Editing a minibinder against a replication initiation protein

The target is a replication initiation protein from Persicobacter.

Target sequence: MTEQIAIRENFKYLLSRRITKDNRLVNAQAPLTAMQYQLFSACLATLPYDCESFTDTSITINQILGKERLIASDYANVRDAAFGLVDSSIKIKQGKHWAGIALFSYIKGCEGSNVIQFKLNDALKGFVLGLKSQGNFTTHKYGYMTYLRKSMYAMRLYEMLKQYLNIGYREFFIDDLRELLILEGKYKLTNEFKRAVIEPAVKLINKTDLVVETEFIKKGRKITHVAFTIKDRYKQPLLPSSSE

Starting binder: MTAREVTRLFRAFRAAVNSGLDPDDVIRAFSSFDDDTKSRLKKLYKEFKRRMKKNPKNFTPKDFKRLL

A model of the two together, with the target as the first chain:
Amino acid sequence: MTEQIAIRENFKYLLSRRITKDNRLVNAQAPLTAMQYQLFSACLATLPYDCESFTDTSITINQILGKERLIASDYANVRDAAFGLVDSSIKIKQGKHWAGIALFSYIKGCEGSNVIQFKLNDALKGFVLGLKSQGNFTTHKYGYMTYLRKSMYAMRLYEMLKQYLNIGYREFFIDDLRELLILEGKYKLTNEFKRAVIEPAVKLINKTDLVVETEFIKKGRKITHVAFTIKDRYKQPLLPSSSE
Amino acid sequence: MTAREVTRLFRAFRAAVNSGLDPDDVIRAFSSFDDDTKSRLKKLYKEFKRRMKKNPKNFTPKDFKRLL
Repeated sequence: MTEQIAIRENFKYLLSRRITKDNRLVNAQAPLTAMQYQLFSACLATLPYDCESFTDTSITINQILGKERLIASDYANVRDAAFGLVDSSIKIKQGKHWAGIALFSYIKGCEGSNVIQFKLNDALKGFVLGLKSQGNFTTHKYGYMTYLRKSMYAMRLYEMLKQYLNIGYREFFIDDLRELLILEGKYKLTNEFKRAVIEPAVKLINKTDLVVETEFIKKGRKITHVAFTIKDRYKQPLLPSSSE
Repeated sequence: MTAREVTRLFRAFRAAVNSGLDPDDVIRAFSSFDDDTKSRLKKLYKEFKRRMKKNPKNFTPKDFKRLL
């Protein structure tokens, strides 16, 4: 009782907690708003390290947002995101196999309360539980989602770049990246895609634990790929570039 | 390849060896390479892994470039 009350009163509780996802989930199509993605991420951040099952779980709007004080729009935005998120699914494709996965059994709250209760859908177990022994997962602190909250593209790209932090480099065929970001047929000119999607997303990501540089790759006269150089902001020694 | 590109590939291979990644994981990061280049790099990764095991301190990006 007292320990649970103290946890709920700590609006920073989720900021340092880690989210671990199977890479199939990281690279899935998630037709979610930024607020929906943040709420989903906050729910994943509640999972214990050795979690084996999903249970009815409580968090506060303060913890989701990382805010000590709430305004009326914070309650409305999270409630609306919860309703939309329960109606949403993710799409995973692997070769010829496909799956649509609903994320929640329920999300519920009470008017006048900052408490949100939820239960994740059991179909997610293989994508978020028991991953430490498998090596095909990505992990990051939840708190970085609050830095990225204005852009679903930034949240998605952050996770896809975090996946490749060990290698320090990831290239995308531009049309594949549009598909991953649910942007098929949009921003068809490369300069439009760069200005409207990539540059704003990278600017936000560079406020997180990642340091990202962007390069566009041509095949002949046409730009076909975008490349990212990815470094950990806090682990790199300060060495001259010529000494490497 | 430029010196920058060689260094980038060297770091990726070193990270993969240190993390136990297979060649397909490393090559997937460089999706712009053609199939012939990808095939050569998979073979190069095997030699790279052996040299990093033997002499990790003495194997440099310049040595790596000579294998390319």

Every structure and binding effect described here is computed, not measured.

1. Q: In the binder, R14 forms a salt bridge with target E244, S19 grazes target N166, and loop residue F30 rests on target Y169. I'm curious: do R14Q, S19G and F30V together leave the target bound more firmly? A: No, less firmly, by prediction, so the start remains the working design. The binder shifts, Q14 loses the bridge, G19 makes a backbone hydrogen bond to target N136, and V30 only brushes target Y169 and E171. Losing the bridge or the aromatic ring could matter, but neither is isolated.

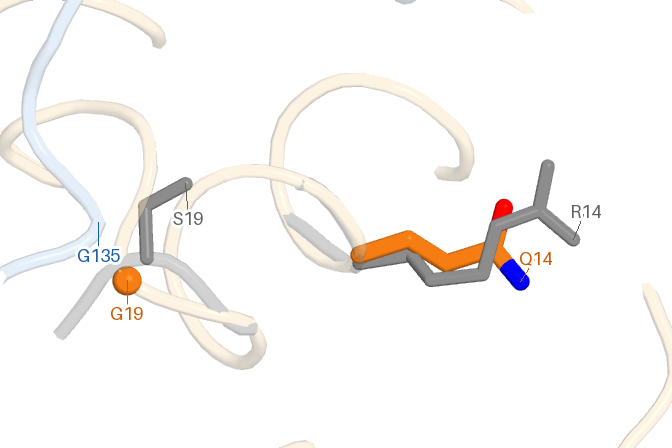
S19G and R14Q with target G135, showing old side chains in gray, new ones in orange and the target in blue. These views use one predicted model apiece and draw its polar contacts as dashes; only those that persist from model to model count as bonds in the text.

2. Q: Binder loop residue S31 hydrogen-bonds to target E171 through both backbone and side chain. What happens to binding with S31A? A: It probably stays level, and the edit is set aside. A31 keeps the backbone bond and lies against target E171 and F173, which suggests the hydroxyl is dispensable.

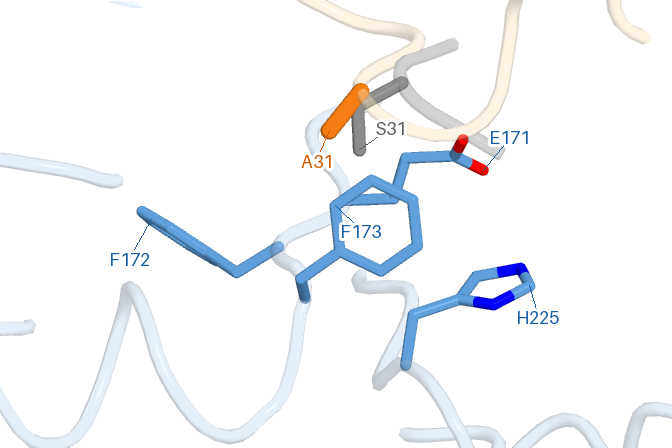
S31A with target E171, F172, F173 and H225.

3. Q: T37, in the binder's third helix, has no lasting target contact. Before I order T37E, does it hurt binding? A: No, it is predicted to be essentially neutral, and the working design stands. E37 just reaches target K219, perhaps too loosely for the opposite charges to count.

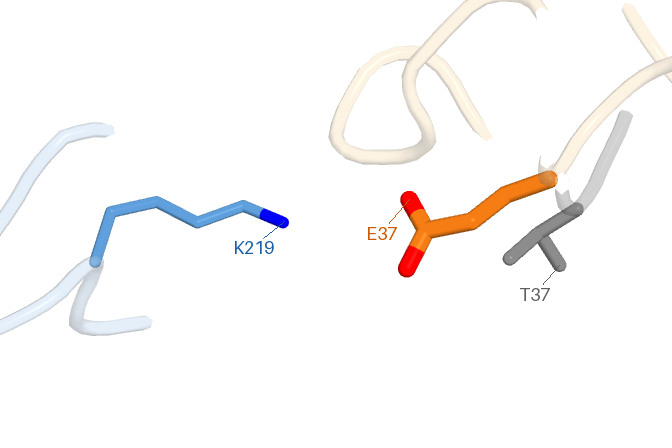
T37E with target K219.

4. Q: R8, in the binder's first helix, lies on target Y169 and forms a salt bridge with target E215. Is R8E a gain-of-affinity edit? A: No, predicted affinity falls sharply, and the mutant is dropped. It has no reliable placement on the target. A carboxylate here would probably repel target E215 and cover the tyrosine ring poorly.

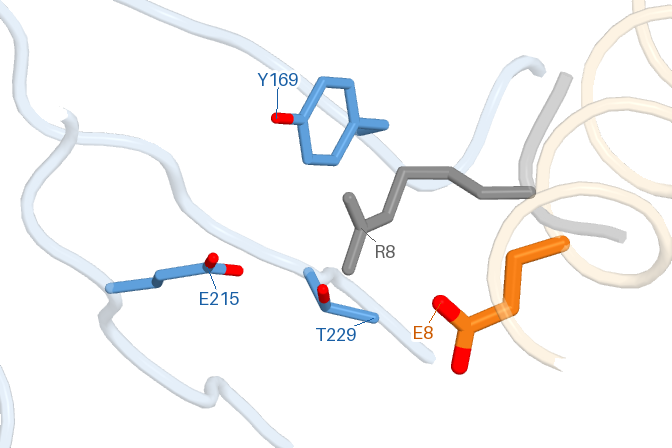
R8E with target Y169, E215 and T229.

5. Q: Binder A15 grazes target N166 and I167, L21 rests on target I167, and D25 brushes target Y164 and I167. Do A15P, L21M and D25P together give a firmer hold? A: No, the modelled hold is far weaker, and none is kept. The binder shifts: P15 loses contact, M21 meets target N166 and I167, and P25 skims I167. Binder A29 also loses its backbone bond to target E171. Both prolines fall in helices and may distort them, though the blame cannot be divided.

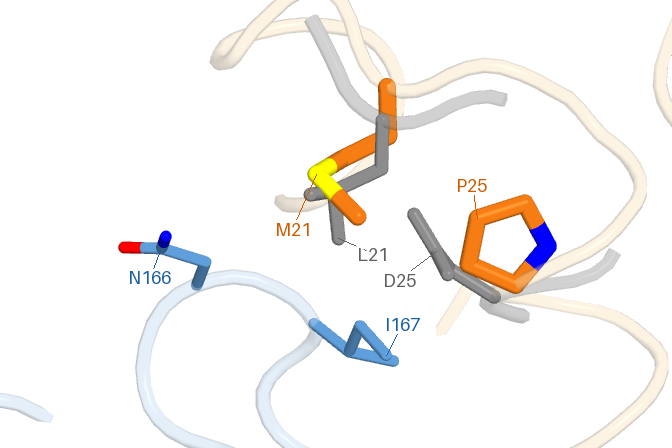
L21M and D25P with target N166 and I167.

6. Q: S39, in the binder's third helix, makes no steady contact. What happens to binding with S39K? A: It probably stays level, so S39 remains. The lysine finds no target partner either, which likely explains the indifference.

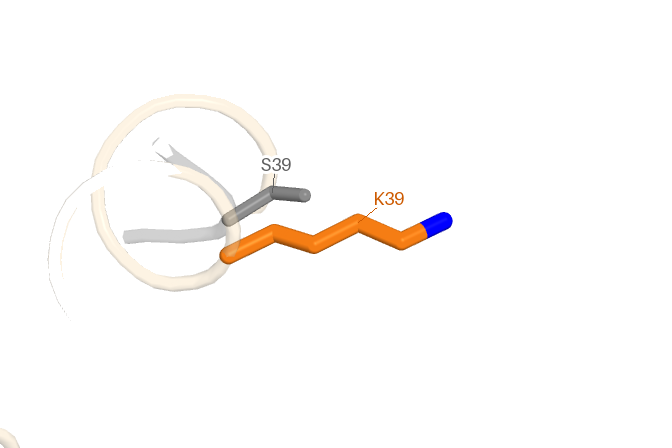
S39K, with no target residue close enough to draw.

7. Q: Binder A3 has no steady contact, R8 engages target Y169 and E215, and S31 hydrogen-bonds to target E171. Would combining A3E, R8I and S31A hurt binding? A: No, it is predicted to help, and this mutant becomes the working design. E3 finds no partner, I8 keeps the Y169 contact without the salt bridge, and A31 retains its backbone bond while touching target E171 and F172. Isoleucine plausibly suits the aromatic face, and S31A alone was neutral, but no single edit can claim the gain.

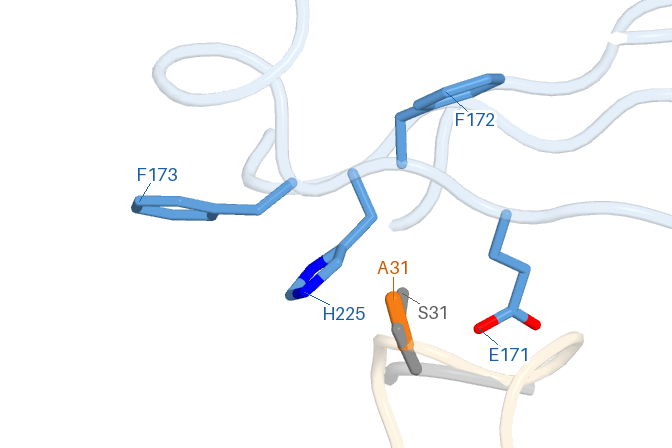
S31A with target E171, F172, F173 and H225.

8. Q: Binder loop residue L21 sits against target I167. Is L21V a gain-of-affinity edit? A: No, computed affinity is about unchanged, and leucine stays. Valine still meets target I167, so a smaller hydrophobic side chain seems sufficient.

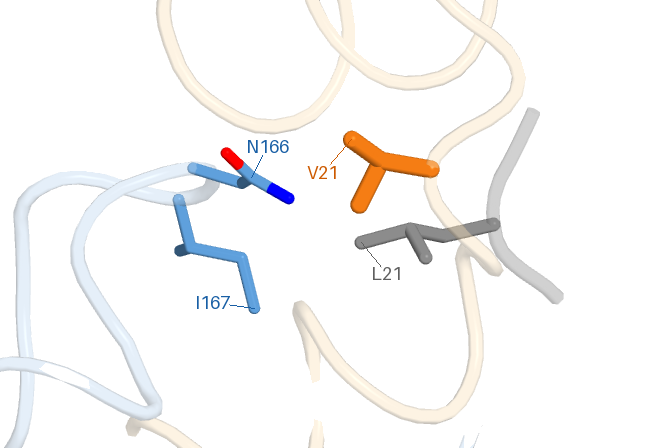
L21V with target N166 and I167.

9. Q: D25, in the binder's second helix, lightly touches target Y164 and I167. Does D25F leave the target bound more firmly? A: No, far less firmly in the prediction, and it is discarded. No dependable binding arrangement emerges. Despite the hydrophobic neighbours, the ring may be too bulky, or the acid may be needed.

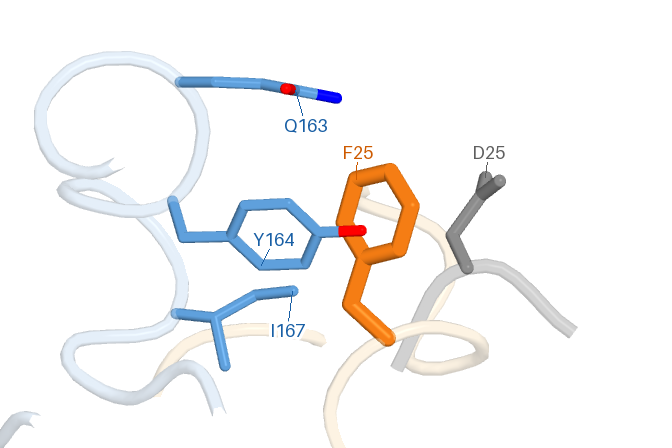
D25F with target Q163, Y164 and I167.

10. Q: Starting again from binder D25 and its light contacts with target Y164 and I167, what happens with D25E? A: Binding probably stays level, and D25 is retained. Glutamate brushes the same pair plus target N136. It preserves the charge and is flexible, either of which could explain the tolerance.

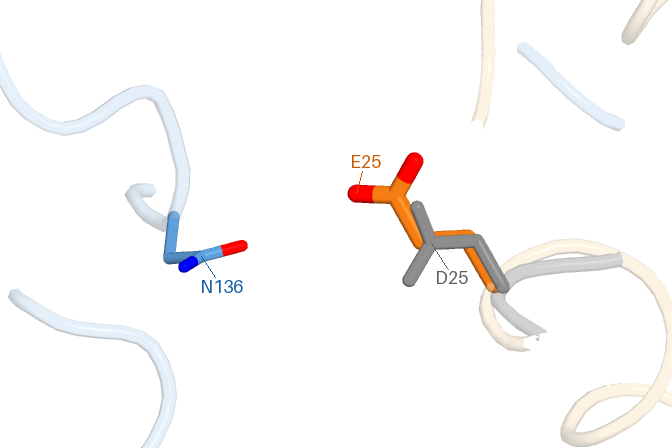
D25E with target N136.

11. Q: Before I order D25Y, replacing that same binder aspartate beside target Y164 and I167, does it hurt binding? A: Yes, predicted binding suffers badly, so the working design stands. The binder sits differently, and Y25 has no lasting contact. With both aromatics faring poorly, this site appears to prefer a slimmer, acidic residue.

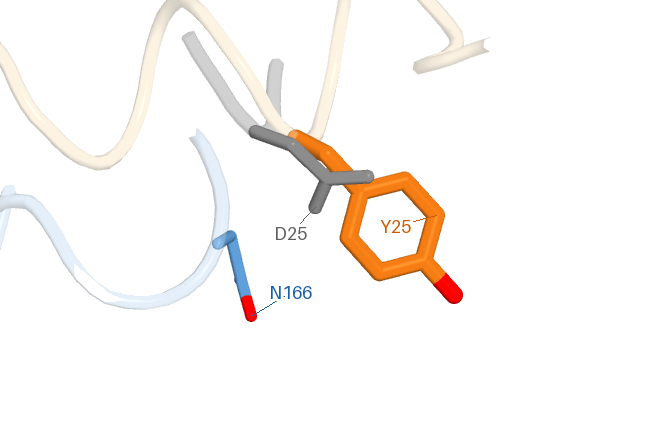
D25Y with target N166.

12. Q: Binder F30 now lies against target Y169 and E171. Is F30P a gain-of-affinity edit? A: No, it reduces predicted affinity and is left out. The binder docks another way, with the P30 backbone hydrogen-bonding to target N136. Proline removes the aromatic ring and constrains the loop, and either change might unseat it.

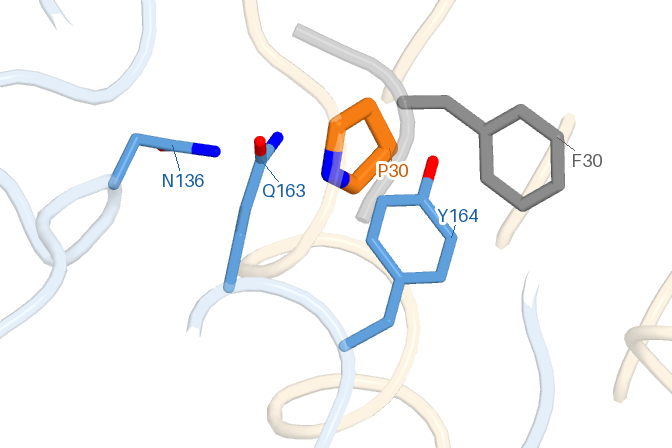
F30P with target N136, Q163 and Y164.

13. Q: A15, in the binder's first helix, rests on target I167. Does A15M leave the target bound more firmly? A: Yes, more firmly in the model, and this becomes the working design. Methionine spreads across target N166, I167 and G168, probably filling space that alanine leaves empty. Binder R11 also gains hydrogen bonds to the backbone of target G168 and I230, and lies along target K231.

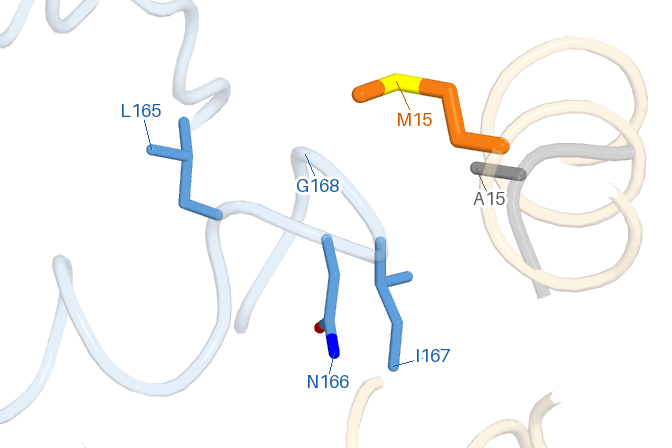
A15M with target L165, N166, I167 and G168.

14. Q: Binder R4 forms a salt bridge with target E215, R11 engages target G168, I230 and K231, and A16 grazes target N166. What happens with R4K, R11Q and A16D together? A: Binding probably deteriorates severely, and all are rejected. The binder docks differently, K4 and D16 make no steady contact, and Q11 rests on target I167. Losing arginine's reach and multiple hydrogen-bond donors is a plausible cause, but the new acid could also contribute.

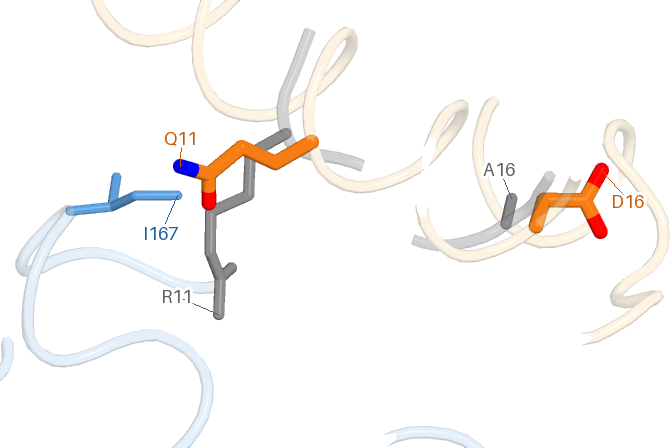
R11Q and A16D with target I167.

15. Q: Binder T37 still lacks a steady contact. Does T37E hurt binding in the present working design? A: No, it is predicted to help, and it is kept. E37 again only skims target K219. Charge attraction may contribute, but the contacts do not explain why an edit that was neutral earlier helps now.

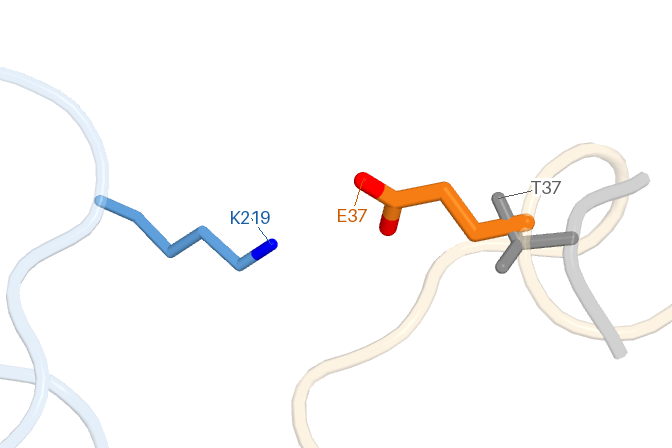
T37E with target K219.

The best design carries A3E, R8I, A15M, S31A and T37E. It is predicted to bind far better than the start, with a confidently modelled interface.

Final binder: MTEREVTILFRAFRMAVNSGLDPDDVIRAFASFDDDEKSRLKKLYKEFKRRMKKNPKNFTPKDFKRLL

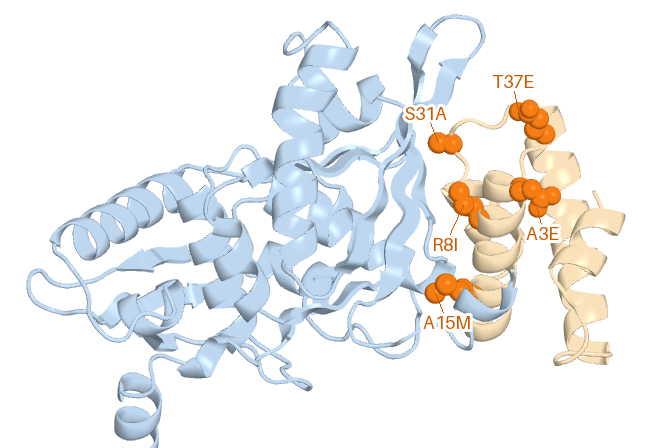
The final complex, with the target pale blue, the binder pale orange and the changed side chains as orange spheres.

The predictions favor hydrophobic cover over the target's stretch from Y164 to Y169. Binder I8 and F30 lie on target Y169, while methionine at 15, leucine or valine at 21, and A29 surround target I167. They also favor a binder segment from A29 to S32 that hydrogen-bonds through its backbone to target E171, with either serine or alanine at 31.

Around this core, the favored design keeps binder R4 for target E215 and R11 for the backbone of target G168 and I230, though neither arginine was tested alone. An acid suits binder position 25, and glutamate at 37, near target K219, can help depending on the rest of the sequence. The predictions argue against glutamate at binder position 8, aromatics at 25 and proline at 30, and, less certainly, against prolines in the contacting helices.